Substitutions in a minibinder against a CheW-like protein

The target is a CheW-like domain-containing protein from Treponema primitia.

Target sequence: MPETNEETEVFNGEKYLIFTILGKFYTFPSRIISEVTAFDTVYPLPLLPEYVMGIINRYSAPYALVDIGLLIQKNPTPRAKVVVLKETVEKIAFLIDDVVDIIDIAQSDLLKLEQGTEVNDATDIIESSFEWHDTNVFVLNFRQIISRVVSEFRI

Starting binder sequence: MSLKKFKNSRFGKLFDEEIKEAKKDEFDDDSDDDDSDEYKEALKAFMKSIKDLIEKGVPDELIEEIIPIMARTLVKRLKR

Here is the predicted structure of the unmutated complex.
């Protein structure tokens, strides 16, 4: 009978939902995500930052729809899918291309990104990265993104 | 619908109330800059947005939740 090292399998990490935005791989910790849905309808409002598309309806509650592609890559994200945050975090949702996978990532596999890199400019929107299937996945700084949205208008 | 007709509607009255509340949170005193051209243009844009929501058949409950957001956004933008 093979022995399993269940104590060595105690994972010091968490689950990440990997998705694409404009062909590049990004992620949030799955613990902040309520669901992923197909894009349906956004109601534009005047005087919002260019990266805030407007309001979407979530069971009669308004959520701000944010386009991270405009924020990071200065290009609009296709209106394909939406990652909805848990209401306990903030009433915000994000445009994405598509979901790729949900995976467990050990904290030791996260590589902190220094400010001033091409990917993580002075905005500090990307906090870390990890390698997955010979590609880099960029961990979005969801607290910084949420803080920026809330500072410009409030749900 | 006209601006006057909108202001007399339930949604227009709610919007006016939310503007007043948002100004209390954003200003230390009673500012009377409501007559600026920038304010009037922004008000028209928000009125058009509410009218468009109504025409698209958006439920009244959602419009009532959006109006405070619009009001706070308007006041915050004009403070700059």
């Amino acid at each position: 009978m093979p022995e399993t090292n269940e104590e060595t399998e105690v994972f010091n990490g968490e689950k990440y939902l990997i998705f694409t935005i404009l062909g590049k791989f990004y992620t949030f910790p799955s613990r902040i995500i309520s669901e992923v849905t197909a894009f349906d309808t956004v109601y534009p409002l005047p005087l919002l930052p260019e990266y805030v598309m407007g309001i979407i309806n979530r069971y009669s509650a308004p959520y701000a729809l944010v386009d991270i592609g405009l924020l990071i890559q200065k290009n609009p994200t296709p209106r394909a899918k939406v990652v909805v945050l848990k209401e306990t975090v903030e009433k915000i949702a994000f445009l994405i291309d598509d979901v790729v996978d949900i995976i467990d990532i050990a904290q030791s596999d996260l590589l902190k990104l220094e400010q001033g890199t091409e990917v993580n400019d002075a905005t500090d929107i990307i906090e870390s990265s990890f390698e997955w299937h010979d590609t880099n996945v960029f961990v979005l700084n969801f607290r910084q993104i949420i803080s920026r949205v809330v500072s410009e208008f409030r749900i | 619908m006209s601006l006057k007709k909108f202001k007399n509607s339930r949604f227009g009255k709610l919007f006016d109330e939310e503007i007043k509340e948002a100004k209390k949170d954003e200003f230390d005193d009673d500012s009377d800059d409501d007559d600026s051209d920038e304010y009037k243009e922004a008000l028209k844009a928000f009125m058009k947005s509410i009218k468009d929501l109504i025409e698209k058949g958006v439920p009244d409950e959602l419009i009532e939740e959006i109006i405070p957001i619009m009001a706070r956004t308007l006041v915050k933008r004009l403070k700059r």

All structures and outcomes here are model predictions, and none has been checked by experiment.

1. How does a mutant with L62F and L74Q bind compared with the reference, for now the starting design? It is predicted to bind far more weakly. Both leucines lie in binder helix 3, where L62 rests on target N57 and P62, and L74 grazes target L47. The mutant has no reliable pose, so crowding by phenylalanine and the added polarity of glutamine remain only possible causes.

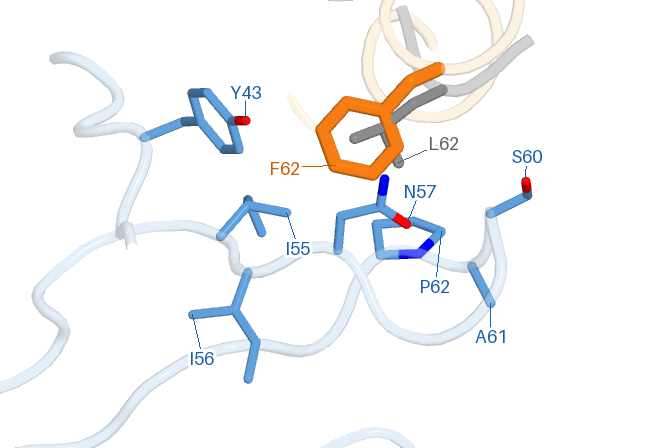
L62F near target N57 and P62, with the old side chain gray, the new one orange and target residues blue. In every panel, a dashed line is a polar contact in that particular model; the text goes by what most predictions agree on, which may be fewer bonds.

2. If only mutants that improve binding are worth keeping, does I69E qualify? It doesn't; predicted binding falls sharply. In helix 3, the binder's I69 sits against target P62, F153 and I155, and with glutamate there the model cannot place the binder confidently. This nonpolar patch probably offers nothing to repay burying a charge.

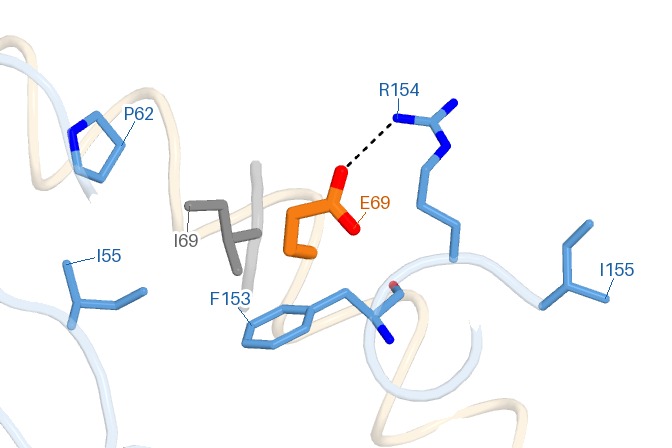
I69E with target P62, F153 and I155.

3. Do A42V, I66T and I69D together reduce binding? Yes, the model predicts a large drop. Binder A42, in helix 2, only brushes target L47, but I66, in helix 3, covers target L45 and I55. No dependable pose remains. Another acid at position 69 may be explanation enough, though the polar threonine or larger valine could contribute.

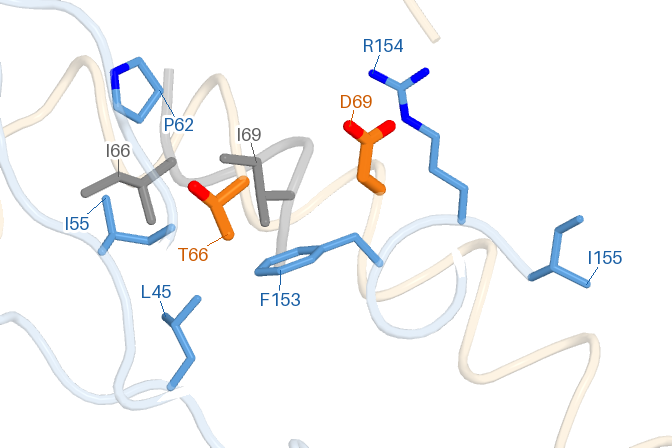
I66T and I69D with target L45, I55, P62 and F153.

4. After R72L and K76F, does the binder attach better? No, it is expected to attach far less well. From helix 3, binder R72 and K76 hydrogen-bond to the backbone of target R154 and S151, respectively. Neither new side chain can make such a bond, which may be why no convincing pose emerges.

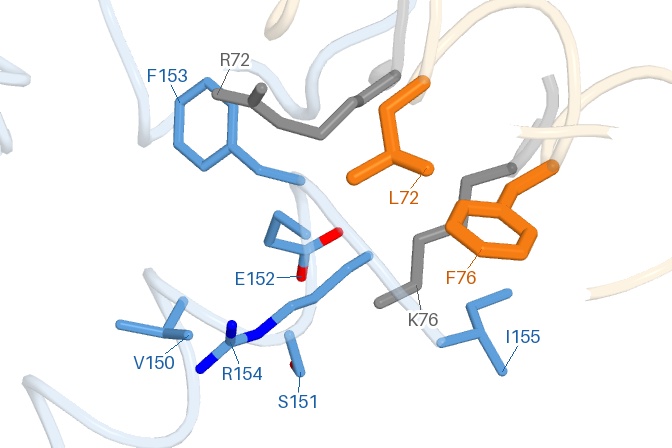
R72L and K76F beside target S151 through I155.

5. Good or bad for binding: F46Q with S49A? Good, by prediction, and this mutant becomes the reference. In binder helix 2, Q46 lies against target P46 and L47 as phenylalanine did, while A49 settles onto target P46, which serine hardly reached. Binder L62 also gains contact with target S60, and binder L74 with target L47. Helix-favoring, nonpolar alanine may suit the proline surface, but neither substitution is tested alone.

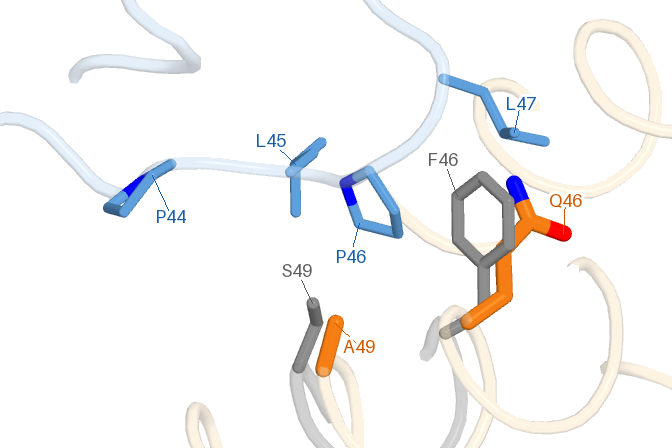
F46Q and S49A with target P44, L45, P46 and L47.

6. How does a mutant with L62R, I66F and R77E compare with the reference? It is predicted to bind more weakly. Of the target residues that binder L62 touched (N57, S60, A61 and P62), arginine keeps only S60. Binder F66 spreads toward that area and leaves target L45, while binder E77 stays on target L47. The pose shifts, and binder A45 and Q46 lose target P46. The larger side chains at 62 and 66 may disturb the fit.

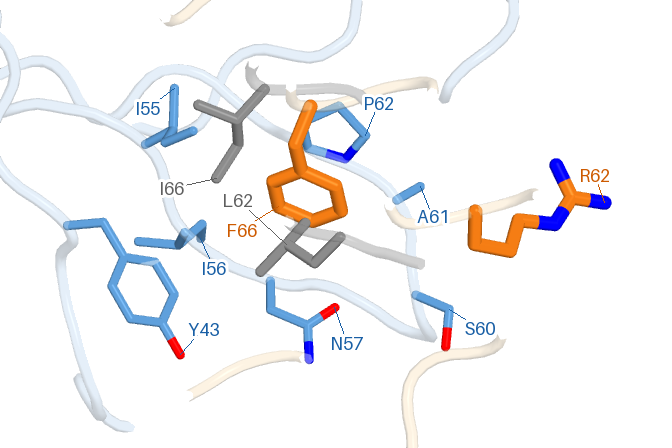
L62R and I66F with target I55, N57, S60, A61 and P62.

7. Does L53E with R72W make the cut as an improvement? It doesn't; computed binding goes down steeply. Binder L53, in helix 2, leans on target Y43, whereas glutamate ends up against target P46, a contact that binder A45 and Q46 lose. Binder R72 only skims target R154 and I155 in this reference, and tryptophan finds no stable partner. Losing the leucine's nonpolar contact with the tyrosine ring is a plausible cause, though not an isolated one.

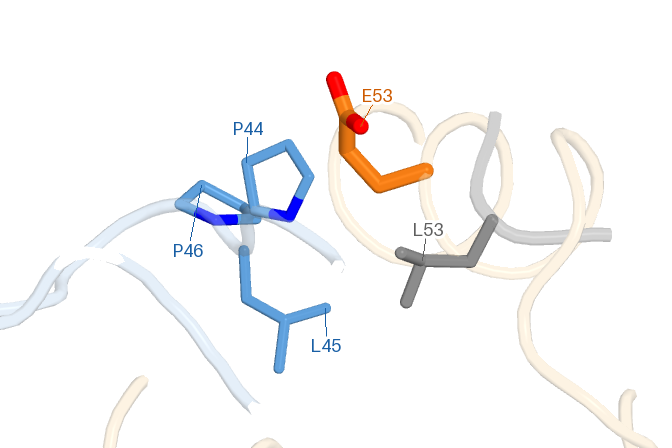
L53E near target P44, L45 and P46, with the old binder laid onto the new pose.

8. Do E61M and R72Q reduce binding? No, predicted binding holds, and the reference stays. At binder position 61, in helix 3, methionine grazes target S60 as glutamate did. Binder Q72 gives up arginine's faint contact with target R154 and I155. Arginine therefore seems dispensable in this background.

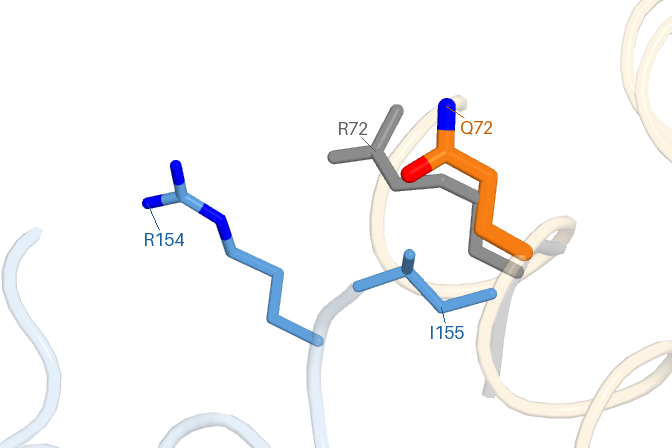
R72Q with target R154 and I155.

9. Does the binder attach better after E65K? Yes, it is predicted to, and this mutant is the new reference. Lysine, in binder helix 3, keeps glutamate's contact with target P62 and adds a hydrogen bond to the backbone of target S60. The likely advantage is that its amine can donate to a backbone carbonyl, which a carboxylate cannot.

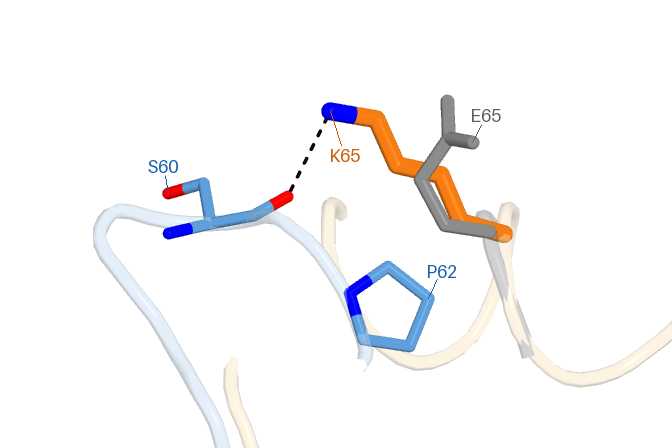
E65K with target S60 and P62.

10. Is R72W with T73F good or bad for binding? Very bad, according to the model. Binder R72, which hydrogen-bonds to the backbone of target R154 in this reference, becomes a tryptophan lying on target E152 and R154. Binder T73 touched target L47, and phenylalanine reaches L48 and F153 too. Meanwhile, binder K76 loses its bond to target S151. The added bulk apparently fails to compensate for the lost hydrogen bonds.

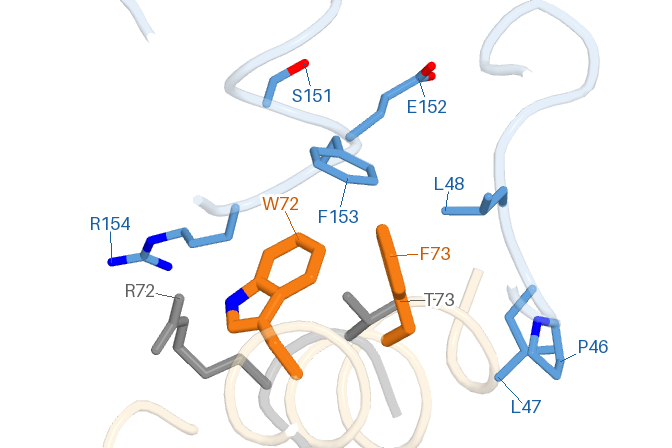
R72W and T73F with target L47, L48, E152, F153 and R154.

11. How does binding change with K56M, K65Y and R72D? It is predicted to be far weaker than the reference's. Binder M56, in helix 2, gains contact with target Y43. However, binder Y65 keeps target P62 without the bond to S60, and binder D72 loses target R154. Binder K76 also lets go of target S151, and binder I69 of target P62. The missing backbone bonds probably outweigh the gain.

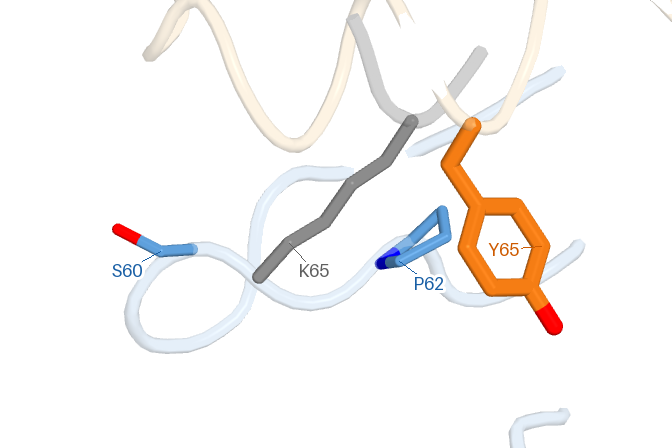
K65Y with target S60 and P62.

12. Does the combination of A42V, E61P and I66M qualify as an improvement? It doesn't; expected binding drops greatly. Binder V42 still touches target L47, and M66 retains target L45 and I55 while adding P62. Binder P61 loses glutamate's contact with target S60, and R72 its bond to target R154, although binder R77 gains a salt bridge to target E152. Proline might distort helix 3, but the contacts do not identify a culprit.

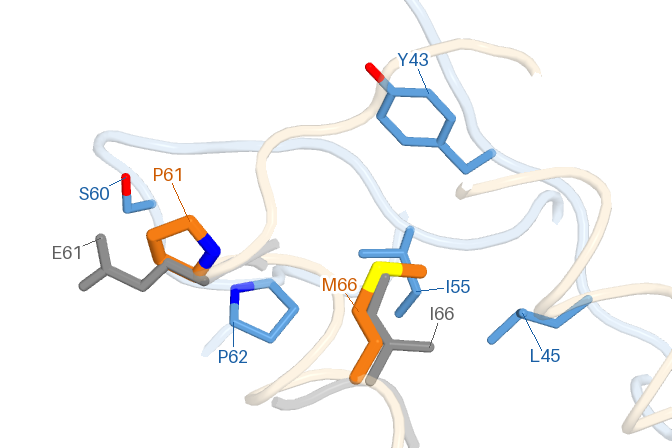
E61P and I66M with target L45, I55, S60 and P62.

13. Does K76R reduce binding? No, predicted binding holds, and the reference is unchanged. The binder's backbone partner simply moves from target S151 to V150, suggesting that either long, basic side chain can serve.

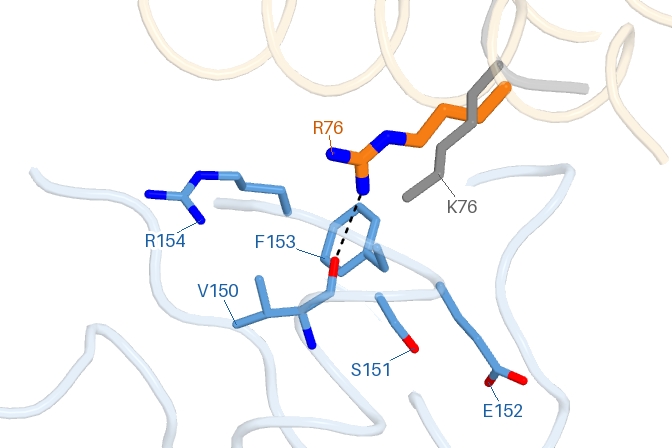
K76R with target V150 and S151.

14. After T73A, does the binder attach better? No, it is modelled as attaching about as before, so threonine stays. Alanine largely gives up the contact with target L47, while binder R72 gains a bond to the backbone of target I155 and binder K76 meets target E152. Either threonine contributes little or its neighbors compensate.

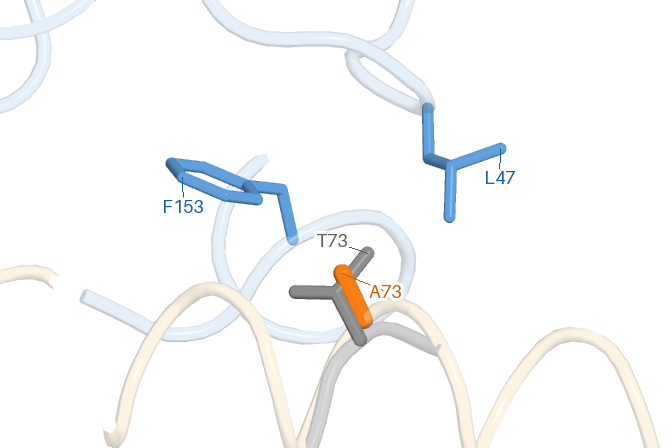
T73A with target L47 and F153.

15. Good or bad for binding: L62V? Bad, the model predicts. Binder L62 rests on target N57 and P62, whereas valine touches only S60, and a new hydrogen bond from binder E61 to that serine does not make up for it. Since the phenylalanine and arginine mutants also lost ground, albeit with other substitutions, leucine's particular reach and shape seem to matter.

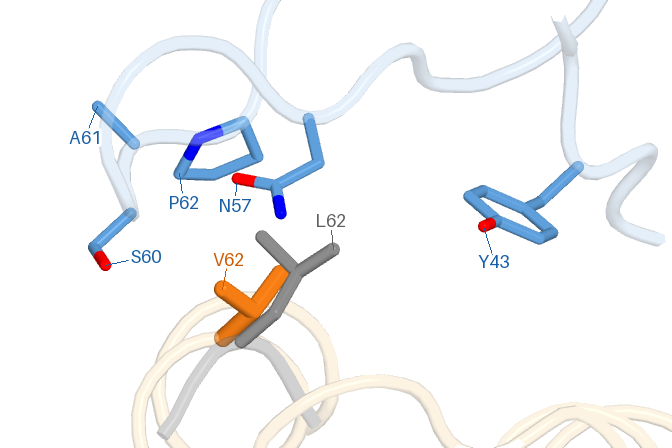
L62V with target N57, S60 and P62.

16. How does the R77E mutant bind compared with the reference? Predicted binding is about the same, and arginine is retained. Both side chains, late in binder helix 3, lie against target L47, presumably through their carbon stems, so charge seems unimportant. This points toward L62R or I66F as the trouble in mutant 6.

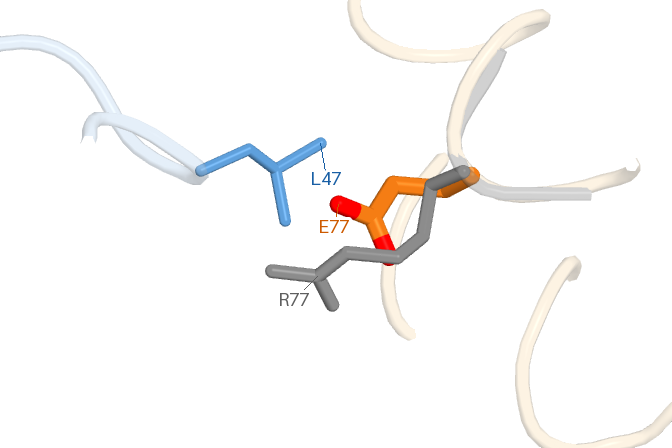
R77E with target L47.

17. Do A22L, E26V and M47K together count as an improvement? They do; predicted binding goes up, and all are kept. Binder positions 22 and 26, in helix 1, had no lasting target contact, but leucine and valine both meet target I155. Binder position 47, in helix 2, makes no lasting contact either way. Binder R72 moves its backbone bond from target R154 to F153, and binder K56 gains target Y43, while binder I69 leaves target I155 and T73 leaves target L47. Nonpolar cover for I155 probably explains the gain, though no substitution is isolated.

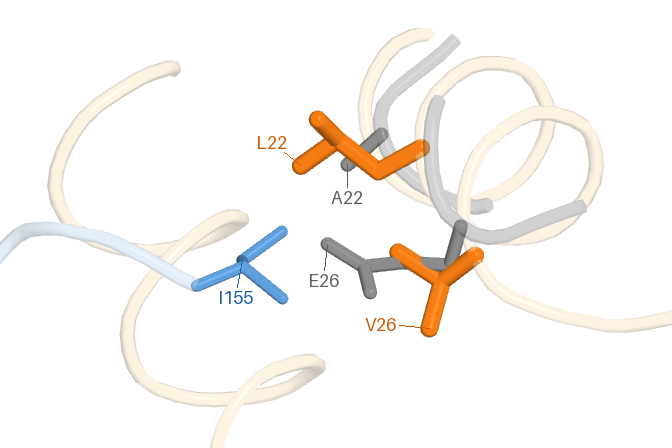
A22L and E26V with target I155.

Mutant 17 is the best design overall, predicted to bind far better than the start and with a confidently modelled interface. It carries A22L, E26V, F46Q, M47K, S49A and E65K.

Final binder sequence: MSLKKFKNSRFGKLFDEEIKELKKDVFDDDSDDDDSDEYKEALKAQKKAIKDLIEKGVPDELIEKIIPIMARTLVKRLKR

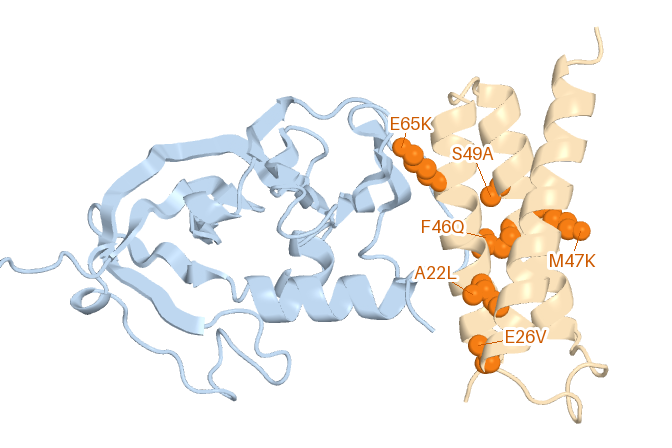
The final complex, with the target pale blue, the binder pale orange and side chains that differ from the start as orange spheres.

For this target, the predictions favor an aliphatic core on binder helix 3: L62 against target N57 and P62, I66 and M70 against target L45, and I69 against target P62 and F153. On helix 2, the best design places alanines at 45 and 49 on target P46 and leucine at 53 on target Y43. Nonpolar residues at binder 22 and 26 appear useful for covering target I155.

Around that core, the predictions favor long hydrogen-bond donors that reach the target's backbone, most clearly binder K65 at target S60. Binder 76 accepts lysine or arginine, 73 tolerates alanine, and 77 takes either charge. Binder 72 tolerated glutamine, but every mutant with leucine, tryptophan or aspartate there fared much worse, always alongside other substitutions. The clearest things to avoid are an acid at binder 69 and shortening binder L62 to valine. Added bulk at 62, 66 or 73, glutamate at 53 and proline at 61 are suspect, though tested only in combinations.